The target was a DUF4160 domain-containing protein from Bacillota.

Target sequence: MPELCRFYNIVIKMIYSDNGQHNKPHFHVYYAEFEASVGVDGELLAGSLPVKQLKLVQAWAAIHEEELYKAWNMAVKNVPFGKIEPLR

Starting minibinder sequence: AKKVKELLKQAGLTKEQFQEFLEALFKQGPDFDSDNLAEAVRDIAKKLGFDKTTADQLIELFEAL

Predicted complex (target, then binder):
């Protein structure tokens, strides 16, 4: 599962073959023992994150919405996608 | 996403200003939960020089996320 971005020990990945589990553009988030699926629109689709990390991811996704949709569209076509800028 | 875009438009914040706020909120504050989120947001908004109206809007945003 290719990594899109990493910041503050949060790892964000997008996968090519996950289309069947969720019908909308989304990405996967890993933080410590937590795993979650979050829509590009910010909706928590599955799993959980601590409150701080969830709000960070939702806010980050909002400012990178166009880049996330681009990465999703490339992923469904099996085209390599670039990294997205992390929070620093 | 919709709520963040509405806030940026209403408050007149750039995407870059919001990103700087996020970075400060998560770097300079302690871990927060829903009990102390408003205090954390207001403290950082004040440090970055946002006015009271903008700080209140940021609090409302993060409480609604």
């Amino acid at each position: 599962m290719p990594e899109l971005c990493r910041f503050y020990n949060i790892v964000i990945k997008m996968i090519y073959s996950d289309n069947g589990q969720h019908n909308k553009p989304h990405f996967h988030v890993y933080y410590a023992e937590f795993e979650a699926s979050v829509g590009v629109d910010g909706e928590l689709l599955a799993g959980s994150l601590p409150v701080k990390q969830l709000k960070l991811v939702q806010a980050w996704a909002a400012i990178h919405e166009e880049e996330l949709y681009k990465a999703w569209n490339m992923a469904v076509k099996n085209v390599p996608f670039g990294k997205i800028e992390p929070l620093r | 996403a919709k709520k963040v875009k509405e806030l940026l438009k209403q408050a007149g914040l750039t995407k870059e200003q919001f990103q700087e706020f996020l970075e400060a909120l998560f770097k300079q504050g302690p871990d927060f939960d829903s009990d102390n989120l408003a205090e954390a947001v207001r403290d950082i908004a004040k440090k970055l020089g946002f006015d009271k109206t903008t700080a209140d809007q940021l609090i409302e945003l993060f409480e609604a996320l």

All structures and binding outcomes described here were predicted by computation, and none has been measured.

## Candidate 1: L22I/L65F

L22I/L65F was predicted to improve binding and became the working design. In binder helix 2, I22 lay against target A59 and L87, as the leucine had. At the binder's C-terminus, F65 kept the contacts with target K55 and Q58 and also reached A59, while binder A1 slipped off target A62. A closer hydrophobic fit around A59 may explain the gain, but this comparison could not separate the two changes.

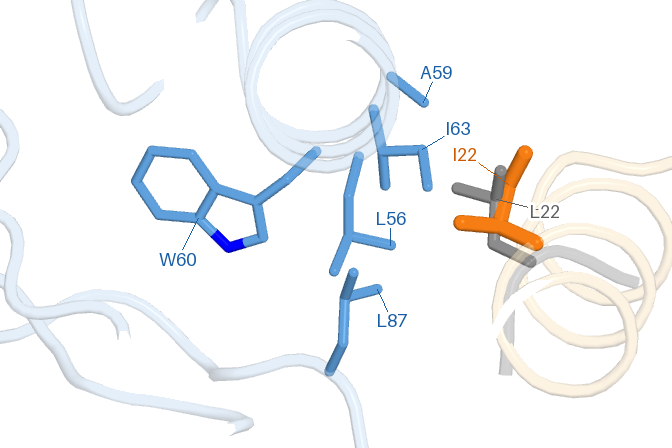
L22I beside target L56, A59, I63 and L87, with the old side chain in gray, the new one in orange and target residues in blue. Only one of the repeated predictions is pictured each time, with dashes for its possible hydrogen bonds; the discussion ignores those that don't recur across predictions.

## Candidate 2: E23V

E23V ranked worse than the working design and was dropped. The helix 2 glutamate had rested against target L87 and R88 and hydrogen-bonded to the R88 backbone. Valine touched both residues, but its side chain cannot form that bond. Binder K27 also lost its hold on target Y8 and R88, so the cost probably came from loosening this polar attachment.

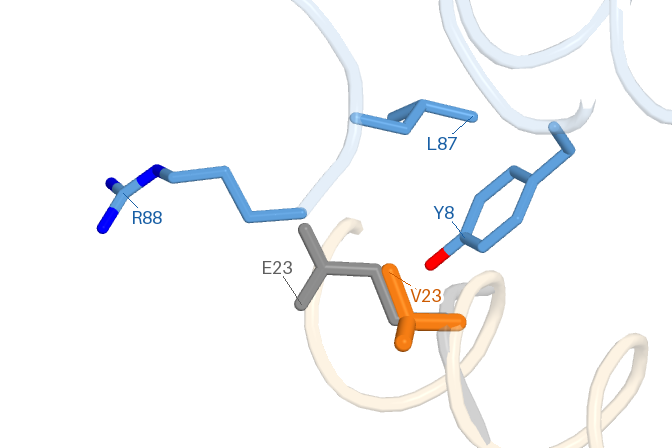
E23V with target Y8, L87 and R88.

## Candidate 3: I22F/F26N/F32Q

I22F/F26N/F32Q was predicted to impair binding severely and was not kept. In helix 2, F22 still met target A59 and L87, while N26 kept its backbone bond to target K52 but stopped packing against it. In the following loop, Q32 only grazed target V51 and K52, which phenylalanine had covered. Binder F18, Q19 and E23 lost contacts too. Crowding at 22 and lost nonpolar surface at 32 are both plausible causes.

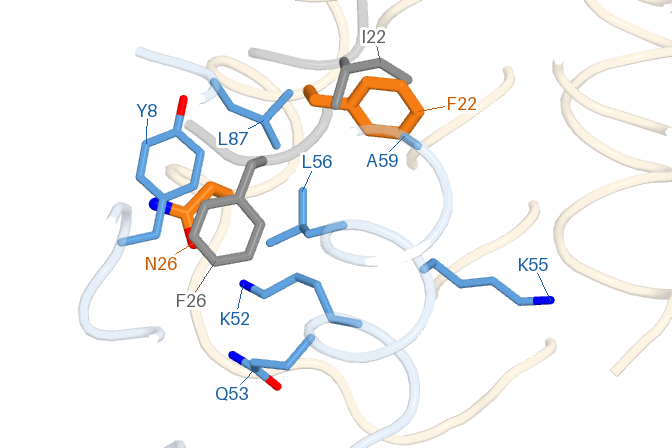
F26N and I22F among target Y8, K52, L56, A59 and L87.

## Candidate 4: F26A

F26A ranked better and was carried forward. Despite its size, alanine in helix 2 preserved the contacts with target Y8 and L56 and the backbone hydrogen bond to target K52. Packing against K52 disappeared, as did the contact between binder Q19 and target L87. These losses do not explain a gain, though the ring may have been too bulky for the site.

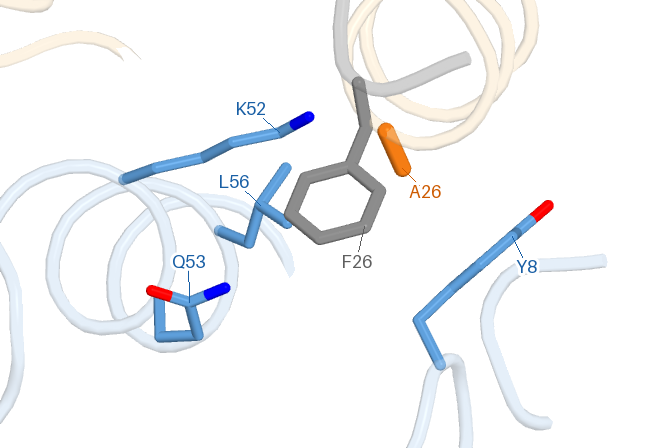
F26A next to target Y8, K52, Q53 and L56.

## Candidate 5: P30H/F62Y

P30H/F62Y ranked far worse, leaving the working design unchanged. Loop position 30 only brushed target K52 with either residue. In helix 4, Y62 retained its interactions with target K55 but lost A59, and binder F32 and L37 came away from target V51 and K55, respectively. The added hydroxyl may have suited this nonpolar patch poorly, or removing proline may have loosened the loop.

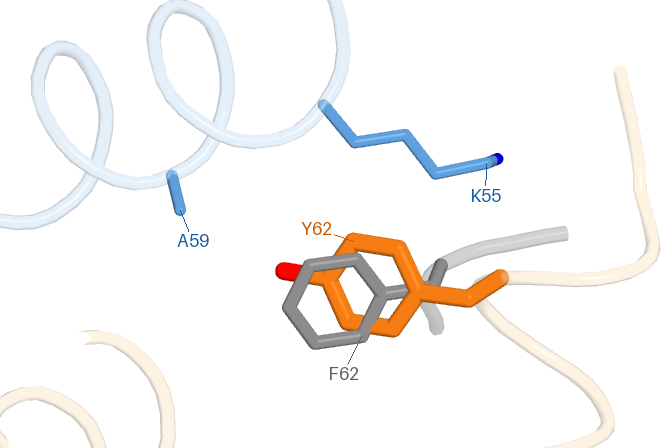
F62Y with target K55 and A59.

## Candidate 6: L25A/K27I/F65Y

L25A/K27I/F65Y was predicted to be very harmful and was discarded. In helix 2, position 25 stayed marginal to the interface, while I27 gave up the lysine's contact with target Y8 and hydrogen bond to the target R88 backbone. Terminal Y65 kept target Q58 but left K55 and A59 for G42, and binder L37 also lost K55. Disruption at two separate patches could account for the size of the drop.

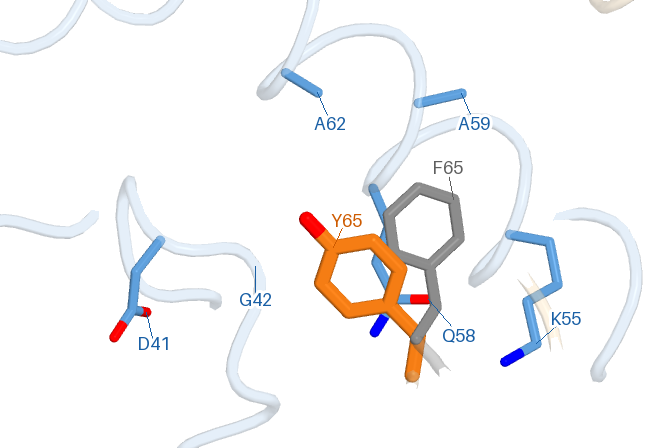
F65Y among target G42, K55, Q58 and A59.

## Candidate 7: F65L

The reversion F65L was predicted to be harmless but no help, so F65 stayed. At the binder's terminus, leucine covered the same target residues, K55, Q58 and A59, without the backbone hydrogen bond to K55. Neither the ring nor that bond seemed essential. This hints that L22I mattered more in the first candidate, although the background had since changed.

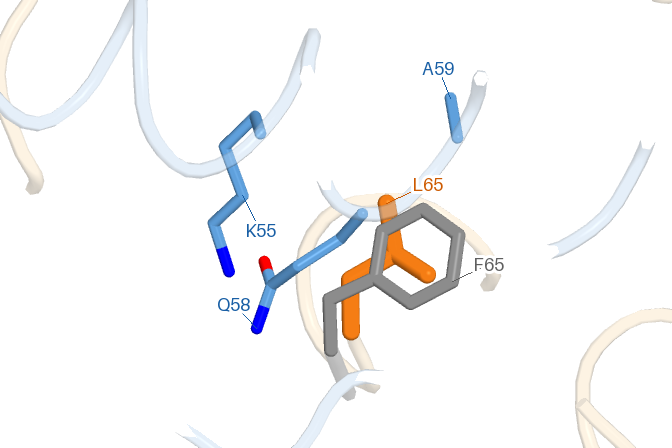
F65L beside target K55, Q58 and A59.

## Candidate 8: D31F/D33W/F62I

D31F/D33W/F62I was predicted to impair binding and was set aside. In the binder loop, F31 had no lasting contact, whereas W33 gained packing against target K52, K55 and L56. In helix 4, I62 kept its backbone bond to target K55 but no longer packed against K55 or A59. Binder K27, F32 and L37 also lost contacts, and the new tryptophan surface apparently did not compensate.

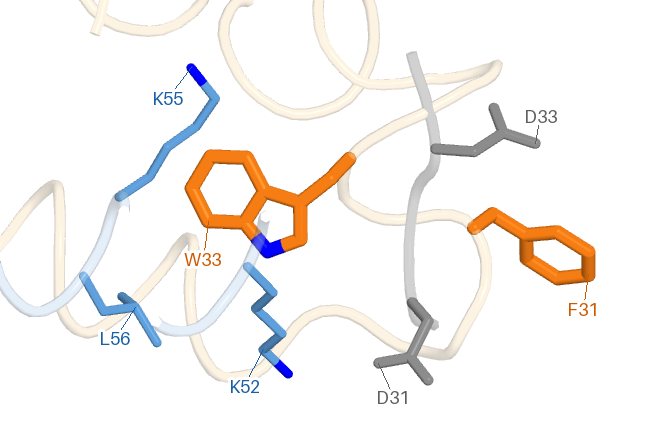
D33W and D31F near target K52, K55 and L56, with the old binder laid onto the new pose.

## Candidate 9: D31T

D31T ranked about level with the working design and was not adopted. Both residues at this loop position only skimmed target K52. The salt bridge that D31 made with K52 in the starting design had already faded, which may be why removing the charge mattered little.

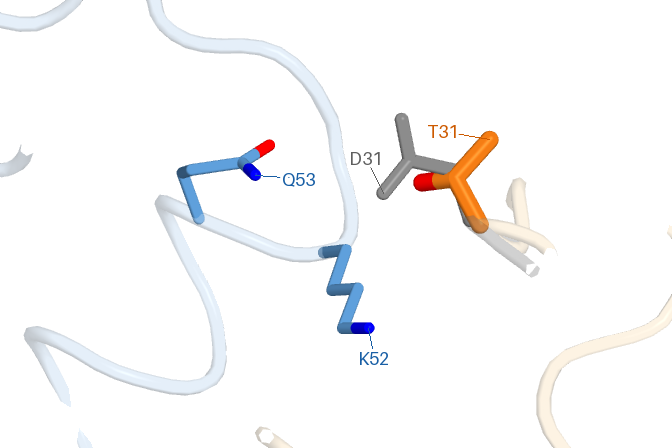
D31T near target K52 and Q53.

## Candidate 10: D31Y/L37F

With D31Y/L37F the design ranked far worse, and neither change was kept. Loop residue Y31 found no stable partner, while F37 in helix 3 still lay against target K55. Binder Q28 gained a backbone bond to target K52, but packing on target Y8 and V51 was lost, along with the bond from binder F65 to K55. Extra aromatic bulk at either position may have displaced neighboring contacts.

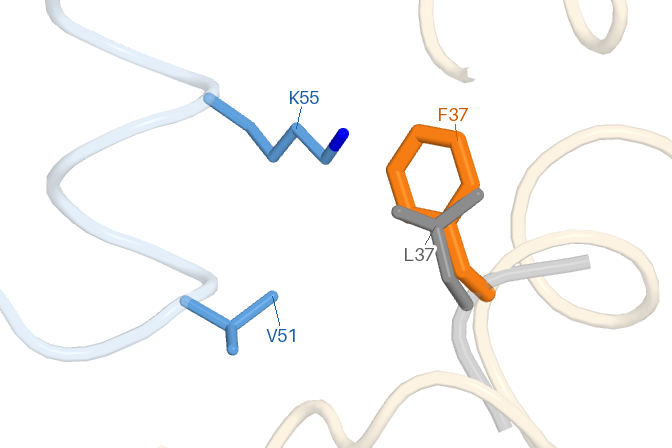
L37F with target V51 and K55.

## Candidate 11: Q19R

Q19R was predicted to be helpful and joined the working design. The helix 2 glutamine had simply rested on target I63. Arginine kept that contact and added hydrogen bonds to target H64 and the backbone of target P86, while binder Q28 and D31 picked up contacts with target K52. Its long stem and hydrogen-donating tip probably suited a site where polar groups lie just beyond a hydrophobic surface.

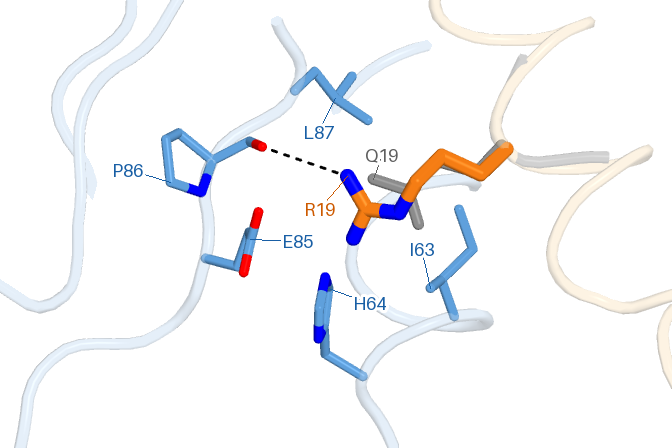
Q19R among target I63, H64, E85, P86 and L87.

## Candidate 12: S34D

S34D left predicted binding about the same and was not taken up at this step. In the loop before helix 3, aspartate settled against target V51, which serine had scarcely reached. A charged group gains little from a hydrophobic neighbor, which may explain why the added contact brought no benefit.

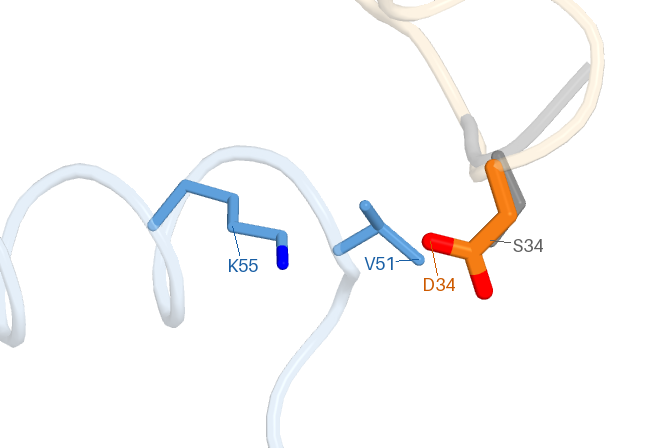
S34D beside target V51 and K55.

## Candidate 13: A1S/K5F/S34D

A1S/K5F/S34D was predicted to improve binding, and all three changes were retained. N-terminal S1 formed a backbone hydrogen bond to target E65, F5 in helix 1 only grazed target A62, and D34 again met target V51. Binder F18 gained target A59, and backbone bonds to target K52 shifted from binder A26 and Q28 to L25 and G29. Since S34D alone had been neutral, the gain probably required A1S, K5F or both.

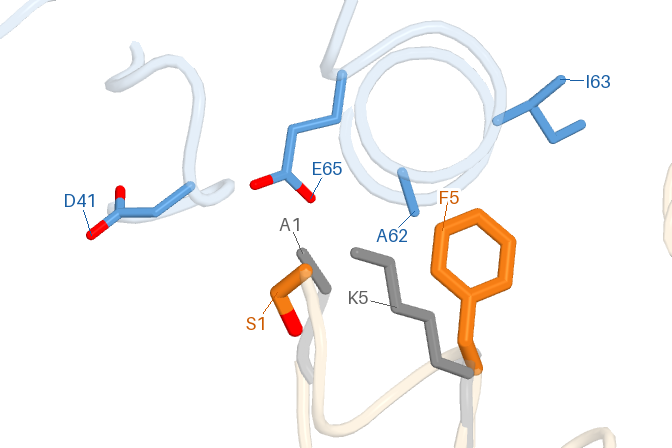
A1S and K5F near target D41, A62, I63 and E65.

## Candidate 14: L25A/D34G/E63M

L25A/D34G/E63M ranked far worse and was rejected. A25 in helix 2 lost the backbone bond to target K52, loop residue G34 left target V51, and M63 in helix 4 lost a faint contact with target K55. Binder K15, P30 and L37 also lost interactions. Both candidates containing L25A fared very poorly, suggesting that leucine supports the binder's shape, but that change was never tested alone.

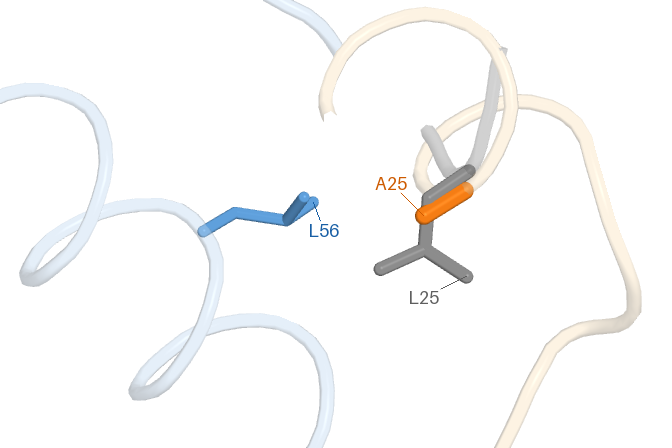
L25A with target L56.

## Candidate 15: K15V/F32L

K15V/F32L was predicted to be harmless, with no gain, and the working design stood. V15 in helix 2 touched target I63 as lysine had. Loop residue L32 held target V51 and K52 but not K55. Binder D34 lost V51, while A26 regained its backbone bond to K52. Smaller nonpolar side chains seemed adequate at both changed positions.

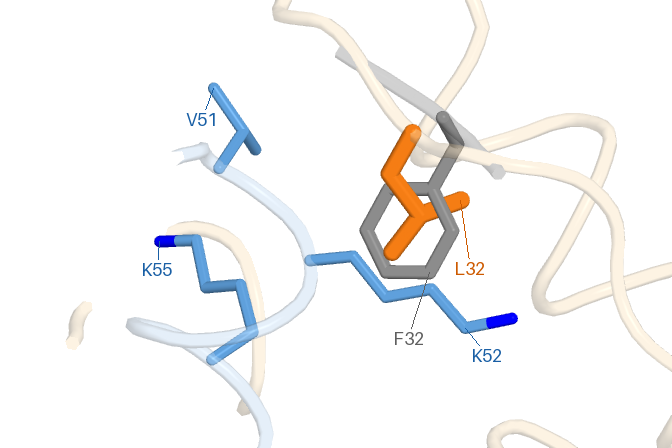
F32L beside target V51, K52 and K55.

## Candidate 16: I22M/P30V/F32H

I22M/P30V/F32H was predicted to be very harmful and was not carried forward. Beforehand, I22 in helix 2 had contacted target A59 and L87, while loop residues P30 and F32 together engaged target V51, K52 and K55. The altered binder could not be placed reliably on the target, so there were no new contacts to explain the result.

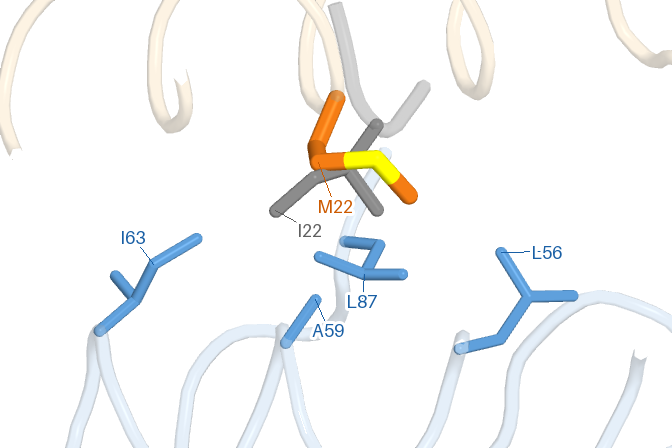
I22M with target L56, A59, I63 and L87.

## The resulting design

Candidate 13 was the best overall. It carried A1S/K5F/Q19R/L22I/F26A/S34D/L65F, ranked far better than the starting design and had a confidently predicted interface.

Final sequence: SKKVFELLKQAGLTKEQFREFIEALAKQGPDFDDDNLAEAVRDIAKKLGFDKTTADQLIELFEAF

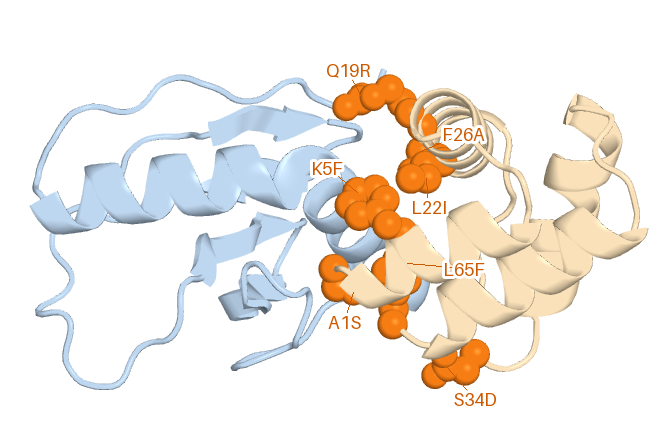
The final complex, with the target in pale blue, the binder in pale orange and side chains that differ from the start as orange spheres.

## What the target wants

The predictions favored a binder whose helix 2 covers target Y8, L56, A59, I63 and L87 with well-sized nonpolar residues: F18, I22 and a small alanine at 26. Beside these, they favored long polar side chains, with R19 bonding to target H64 and P86, and E23 to the target R88 backbone. F26A and Q19R were the only improvements isolated as single changes.

Around target V51, K52 and K55, the favored design combined backbone hydrogen bonds from binder L25, G29, P30 and F62 with hydrophobic side chains at 32, 37, 62 and 65. Leucine served about as well as phenylalanine at 65, and also at 32 when paired with K15V. Position 31 did not need its charge.

The predictions argued most directly against replacing E23 with valine. Other changes to be wary of, though tested only in combinations, were polar residues at 32, tyrosine at 62 or 65, aromatics at 22, 31 or 37, alanine at 25 and replacement of P30. Every candidate that separated binder L37 from target K55 ranked worse or far worse.